Biochemist: The target is a gamma-glutamylcyclotransferase family protein from Pseudoalteromonas xiamenensis, possibly just one domain of it.

Its sequence: MPAHLFVYGTLLKKLNLPCYRYIQKVADFVGEAKTHGVLWDLGNYPGLQVDATAGAVMGELFKLKEPLDWHELDAYEDFHPNDLAGSLYLRIETQVLLANDKPQRAWVYHYQGPMHFAKVIEHGDYALHRQTLRLPRR

Our starting 65-residue minibinder: QAMPTPYREEFRALAREVVRRLGRDVSEDDFYAVVKPEFVARYGAEAFENNKQAGLQVFLVERAQ

Structure prediction before any mutation:
Amino acid sequence: MPAHLFVYGTLLKKLNLPCYRYIQKVADFVGEAKTHGVLWDLGNYPGLQVDATAGAVMGELFKLKEPLDWHELDAYEDFHPNDLAGSLYLRIETQVLLANDKPQRAWVYHYQGPMHFAKVIEHGDYALHRQTLRLPRR
Amino acid sequence: QAMPTPYREEFRALAREVVRRLGRDVSEDDFYAVVKPEFVARYGAEAFENNKQAGLQVFLVERAQ
């Protein structure tokens, strides 16, 4: 079981959004990291489709605290362990790379929801993408 | 990484009602055209925007059954 969580969207420490509280309850910041996949702009939040053959996706690595309670974070991410098909995201294991390219196994919320509104973020950096958009109030 | 979805079960209920009322040939756009006015009236426009992907996911699962 991974002892780390990789985040890439609204939960980023660097964005410092109110929802960052859900991470602070369960994990401590480690540093910047990246993984591989396709990053989508879904309107008010992003989705990552993990894919080892795709480009880099920028994010942050956190070390999980003990004892761990997934309840609030899973609810925030619309991950339902008892209804996988109806979940917007799935909490899965993947490999991430730290700034020094050191590999680390981590949990990540992989997007499996509809693509009806999706637009690719080609450079893989949600924080940068958000700076270049005029977003409505959250 | 989504916003909180406090109205997910309400969306699921609406999705089941749409499939029952309109049949399994309902398109994704037709689903939203039916659901959006009703959801917005009950829970507000911002709640709809935050839940629309989650609501559609539930609809697609219900339609496939």

What is the site like?

Structural biologist: It is largely loops, with some helix and strand. The target offers acidic side chains at Glu77 and Asp78, histidines at His80 and His116, and nonpolar or aromatic surface at Leu42, Tyr45, Tyr76, Leu88, Pro114 and Phe117. Every structure and outcome we discuss is a computed estimate, not a measurement.

Biochemist: In the binder's first helix, Arg8 forms salt bridges with target Asp78 and Asp83 and hydrogen bonds to His80 and the Gly86 backbone. What does Arg8Pro do to affinity?

Structural biologist: It reduces predicted affinity, and no reliable pose emerges. Proline cannot supply the charge or those hydrogen bonds, and it may also disturb the helix.

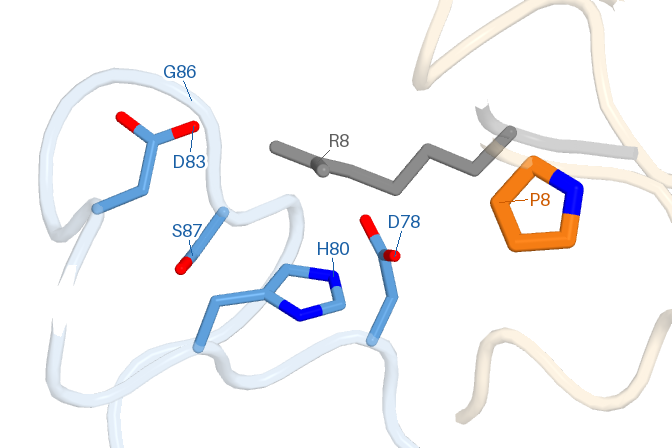
Arg8Pro overlaid on the earlier pose near target Asp78, His80 and Asp83, with the old side chain gray, the new one orange and target residues blue. Throughout, dashed lines are the polar contacts of just the one model drawn; the text counts only contacts that most of the models share.

Biochemist: Binder Leu56, in the third helix, rests against target Pro114. What's the verdict on Leu56Trp?

Structural biologist: Unfavourable, with much weaker predicted binding. The binder's placement becomes uncertain, perhaps because a large, rigid indole cannot fit where leucine sits.

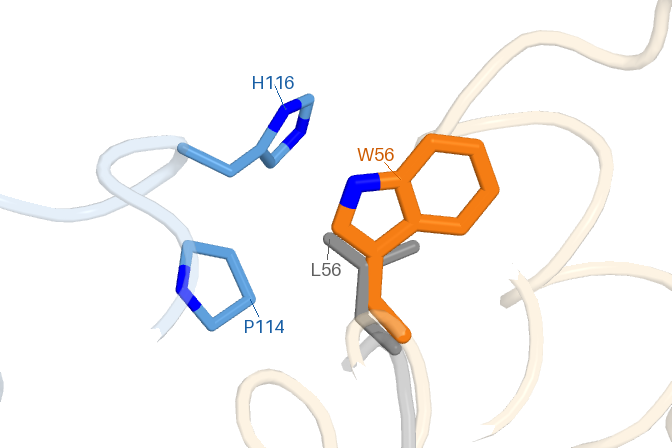
Leu56Trp overlaid on the earlier pose, beside target Pro114 and His116.

Biochemist: At the binder's tip, Gln1 nestles against target residues 7 to 11 and Glu77, making several hydrogen bonds. Ala2 touches target Tyr45 and Tyr89, Leu56 touches Pro114, and Glu46 has no lasting contact. What is the expected effect of Gln1Asp + Ala2His + Glu46Asp + Leu56Gln?

Structural biologist: It is expected to diminish binding, with no dependable pose. Aspartate near target Glu77 could be repelled, and glutamine is a more polar partner for Pro114, but the replacements can't be judged separately.

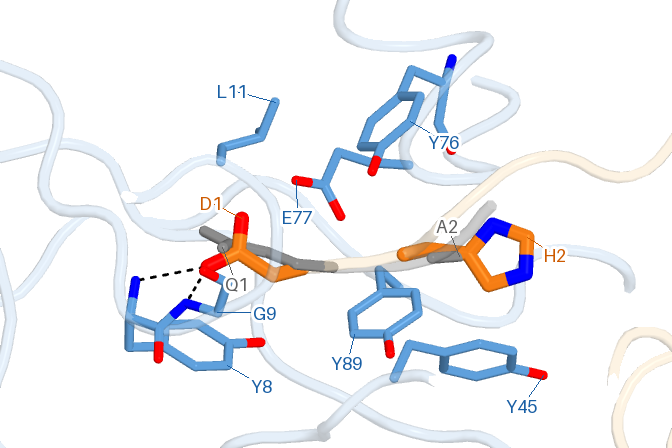
Gln1Asp and Ala2His with target Tyr8, Tyr45, Glu77 and Tyr89.

Biochemist: In the binder's third helix, Gln53 hydrogen-bonds to target Tyr45 and the Leu42 backbone while touching Leu88 and Phe117, and Ala54 grazes Asp78 and Leu88. Binder Arg8 has its salt bridges, and Arg24 has no regular partner. Is binding impaired by Arg8Ala + Arg24Ser + Gln53Asp + Ala54Phe?

Structural biologist: Yes, predicted binding is impaired, and the pose is unresolved. Removing the salt bridges and putting a charge among nonpolar residues are both plausible costs, though neither is isolated here.

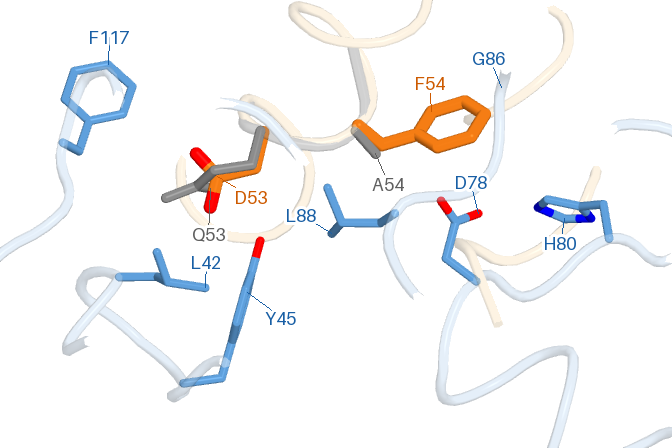
Gln53Asp and Ala54Phe overlaid on the earlier pose, near target Leu42, Tyr45, Leu88 and Phe117.

Biochemist: Binder Arg12, in the first helix, pairs with target Asp83, and Lys52 leans on target Phe117. Ala2 and Gln53 both contact target Tyr45. Would Ala2Met + Arg12His + Lys52Val + Gln53Phe be an upgrade?

Structural biologist: No, a large predicted downgrade, without a trustworthy pose. Histidine is shorter than arginine and mostly neutral, so it would probably lose the salt bridge. The other replacements may contribute too.

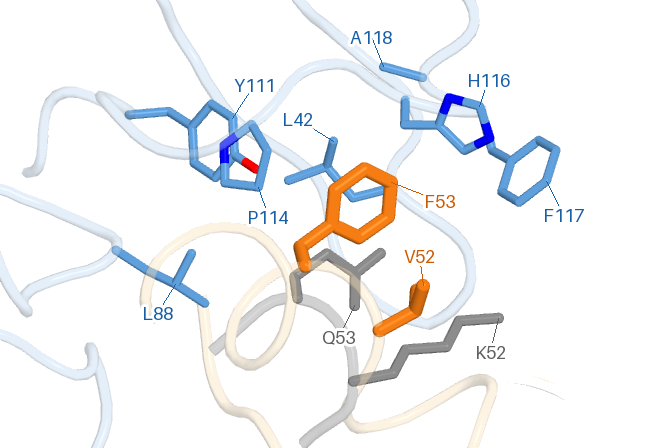
Gln53Phe and Lys52Val with target Leu42, Leu88, Pro114 and Phe117.

Biochemist: Back to binder Arg8, which bridges target Asp78 and Asp83. Does Arg8Ser make it bind better?

Structural biologist: No, it is predicted to bind far worse, and the model settles on no clear arrangement. Since serine and proline both lose, the likely shared cause is the missing long, positive side chain.

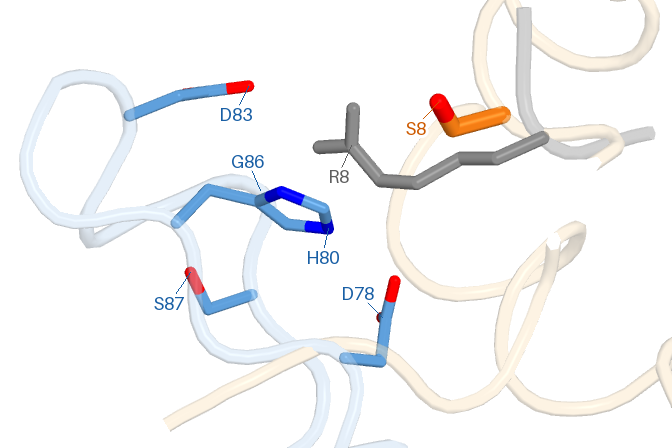
Arg8Ser overlaid on the earlier pose, near target Asp78, His80 and Asp83.

Biochemist: Binder Gln57, in the third helix, hydrogen-bonds to the target's Ala85 backbone and touches Gly86 and Pro114. Tyr32, in the second helix, meets target Phe117. Thr5 skims target Ala75 and Asp78, while Pro6 makes no consistent contact. What does Thr5Ser + Pro6Glu + Tyr32Phe + Gln57His do to affinity?

Structural biologist: It sharply reduces predicted affinity, leaving the pose in doubt. Histidine may miss glutamine's hydrogen bond, and losing proline may loosen the binder's opening loop, but the cause can't be assigned.

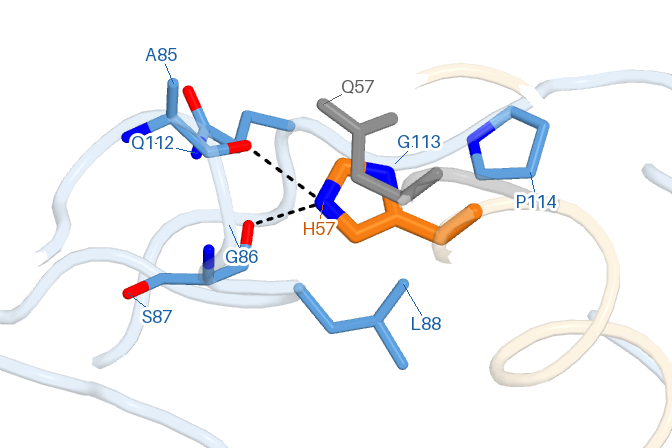
Gln57His with target Ala85, Gly86 and Pro114.

Biochemist: Binder Ala54 only brushes target Asp78 and Leu88. What's the verdict on Ala54Phe alone?

Structural biologist: Unfavourable, with weaker predicted binding and no convincing pose. The gap there is probably too small for an aromatic ring.

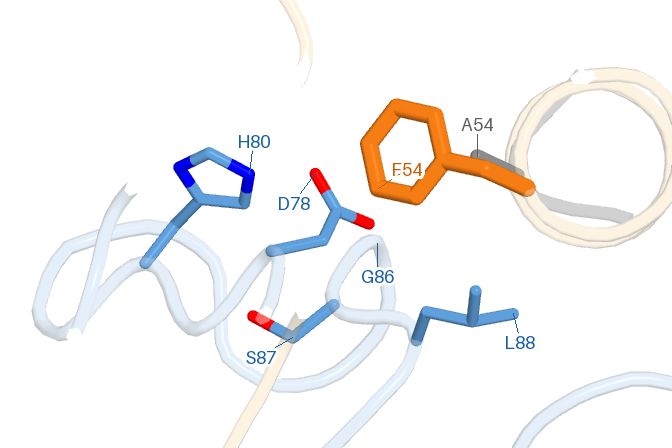
Ala54Phe overlaid on the earlier pose, near target Asp78 and Leu88.

Biochemist: The side chain of binder Gln1 hydrogen-bonds to the backbone of target Gly9 and Thr10. What should we expect from Gln1Met?

Structural biologist: It is expected to diminish binding greatly, and the docking becomes unreliable. Methionine is similar in size but lacks the amide, which suggests that polar contacts help seat the tip in this design.

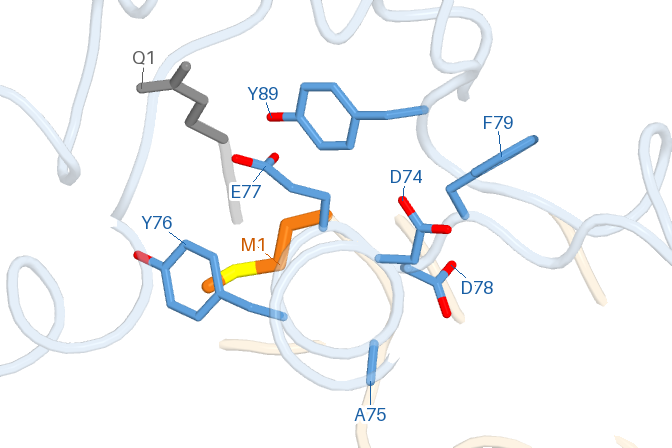
Gln1Met overlaid on the earlier pose, near target Tyr76, Glu77 and Tyr89.

Biochemist: Binder Glu28, in the second helix, hydrogen-bonds to target His116, and Glu49 just reaches target Asn44. Ala2 lies against target Tyr45 and Tyr89, and Arg8 pairs with the aspartates. Is binding impaired by Ala2Asn + Arg8Lys + Glu28Phe + Glu49His?

Structural biologist: Yes, severely in the prediction, with no firm pose. Lysine keeps the charge but offers fewer hydrogen bonds than arginine, and phenylalanine cannot replace glutamate's bond to His116. Any of the replacements could be responsible.

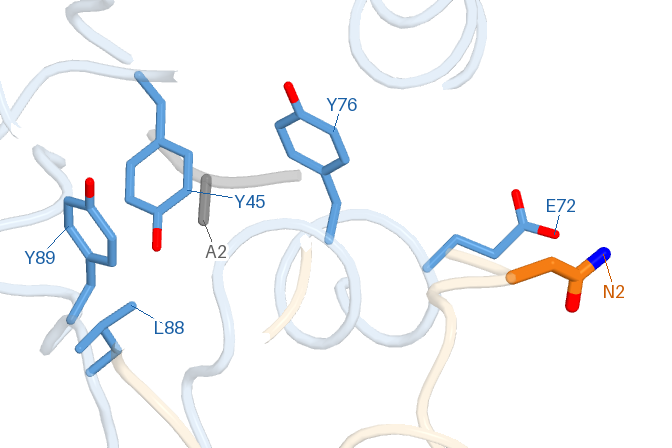
Ala2Asn overlaid on the earlier pose, near target Tyr45, Tyr76 and Tyr89.

Biochemist: The starting design is still the current lead, with Gln53 bonded to target Leu42 and Tyr45 and touching Leu88 and Phe117. Suppose someone swaps in Gln53Leu. Is that an upgrade?

Structural biologist: Yes, a predicted upgrade, and it becomes the current lead. Leucine gives up the hydrogen bonds and sits against target Tyr45, Leu88 and Phe117. This patch seems to prefer a medium-sized hydrocarbon, which would fit the losses in designs carrying aspartate or phenylalanine here. The gain comes even though binder Ala2, Asp29 and Tyr32 lose contacts with target Tyr89, His116 and Phe117, respectively.

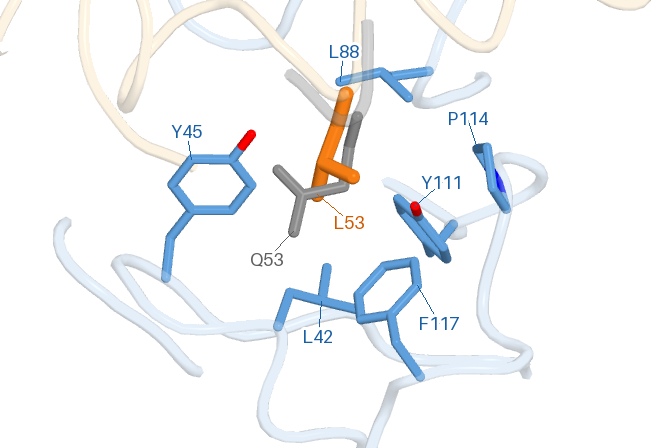
Gln53Leu with target Leu42, Tyr45, Leu88 and Phe117.

Biochemist: In that lead, binder Leu56 still touches target Pro114. Does Leu56Met improve binding?

Structural biologist: No, predicted binding stays about the same, so it isn't kept. Methionine also lies on Pro114, presumably flexing to fit where tryptophan cannot. Binder Asp29, Tyr32 and Lys52 pick up contacts around target His116 and Phe117, while binder Leu60 leaves Pro114.

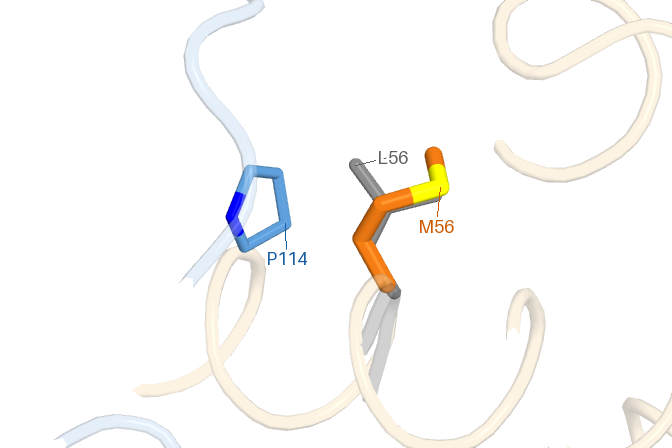
Leu56Met beside target Pro114.

Biochemist: Binder Tyr32 has no stable target contact in the current lead. What does Tyr32Val do to affinity?

Structural biologist: It raises predicted affinity, and we carry it forward. Valine meets target Phe117, as does binder Lys52. Binder Leu53 trades Phe117 for Leu42, and Asp29 takes over from Glu28 in bonding to target His116. The smaller side chain may let the second helix settle more snugly.

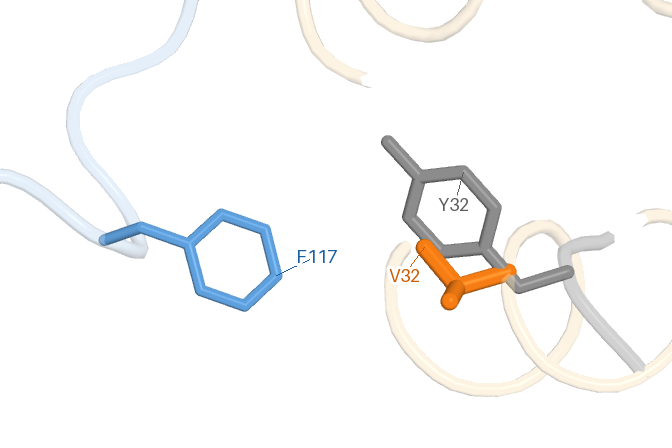
Tyr32Val beside target Phe117.

Biochemist: Binder Gln57 still reaches the target's Ala85 backbone and touches Gly86 and Pro114. What's the verdict on Gln57Ser?

Structural biologist: Unfavourable, with far weaker predicted binding. Serine keeps only the Pro114 contact, although binder Leu53 regains target Phe117. Serine is polar, but apparently too short to make that backbone hydrogen bond.

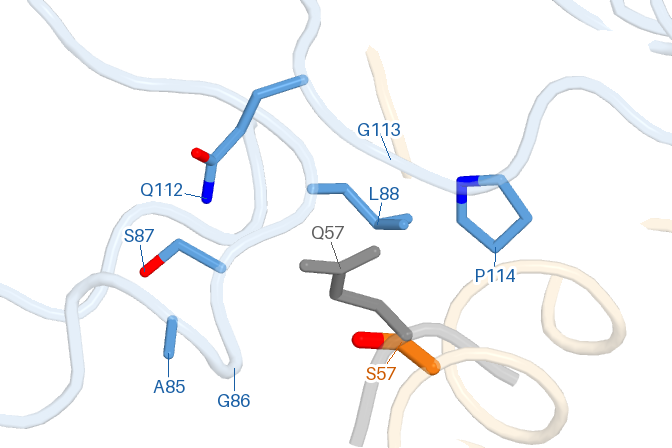
Gln57Ser with target Ala85, Gly86 and Pro114.

Biochemist: Late in the third helix, binder Val61 sits against target Ala85. What is the expected effect of Val61Gln?

Structural biologist: It is expected to diminish binding, so the current lead stands. Yet glutamine keeps the Ala85 contact and adds a hydrogen bond to target Asp83, while binder Gln57 gains one to the Ser87 backbone and Leu53 touches Phe117. The contacts don't explain this loss.

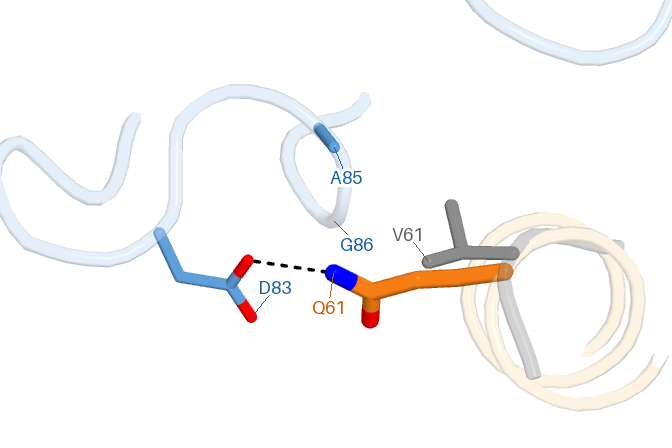
Val61Gln with target Asp83, Ala85 and Gly86.

Biochemist: Binder Phe11, in the first helix, and Asp25, in a loop, make no persistent target contact. Ala54 grazes target Asp78 and Leu88, and Leu56 rests on Pro114. Is binding impaired by Phe11Met + Asp25Gly + Ala54Val + Leu56Met?

Structural biologist: Not at all; predicted binding is enhanced, and all four are kept. Val54 presses against target Leu88, plausibly filling a gap too tight for phenylalanine. Met56 spreads across target Pro114, His116 and Phe117, while Met11 and Gly25 stay out of contact. Binder Arg12 and Glu28 gain hydrogen bonds to target His80 and His116, and Leu53 regains Phe117, though Val61 leaves Ala85. Leu56Met alone was neutral in an earlier lead, so the credit belongs to the combination.

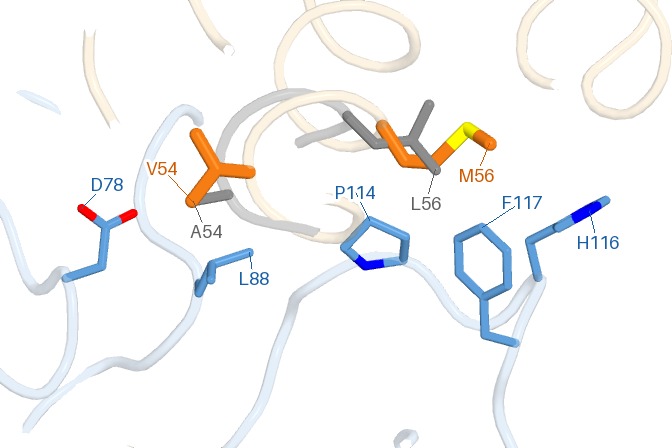
Leu56Met and Ala54Val with target Leu88, Pro114, His116 and Phe117.

Biochemist: Which design is best overall?

Structural biologist: That last one, carrying Phe11Met + Asp25Gly + Tyr32Val + Gln53Leu + Ala54Val + Leu56Met. It is predicted to bind far better than the start, and its interface is modelled with confidence.

Its sequence: QAMPTPYREEMRALAREVVRRLGRGVSEDDFVAVVKPEFVARYGAEAFENNKLVGMQVFLVERAQ

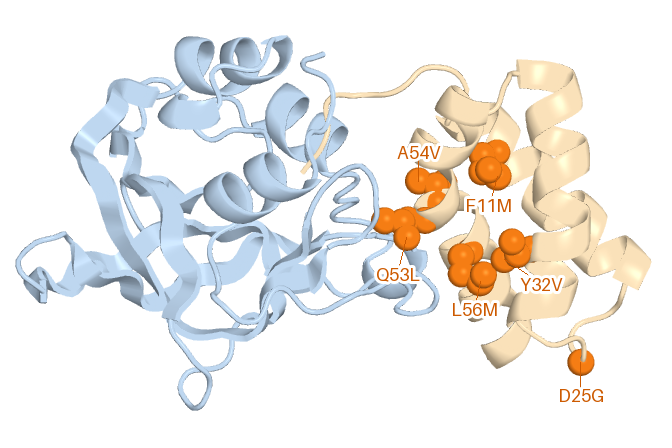
The whole final complex, with the target pale blue, the binder pale orange and side chains that differ from the start as orange spheres.

Biochemist: So what does this target want from a binder?

Structural biologist: The predictions favor moderately sized nonpolar side chains at the centre: binder Leu53 among target Leu42, Tyr45, Leu88 and Phe117, and Val32 against Phe117. Val54 on target Leu88 and Met56 on Pro114 fit that picture, though their benefit appears only in a combination.

Around these, they favor long polar side chains. Binder Arg8 and Arg12 both end up paired with target Asp78, Gln57 reaches the Ala85 backbone, and Glu28 and Asp29 bond to His116. Glutamine is preferred over methionine at binder position 1, although in the final model that residue contacts only target Tyr76.

They disfavor bulky aromatics at binder positions 54 and 56, short replacements for Arg8 or Gln57, and glutamine at 61, where extra hydrogen bonds still come with weaker predicted binding.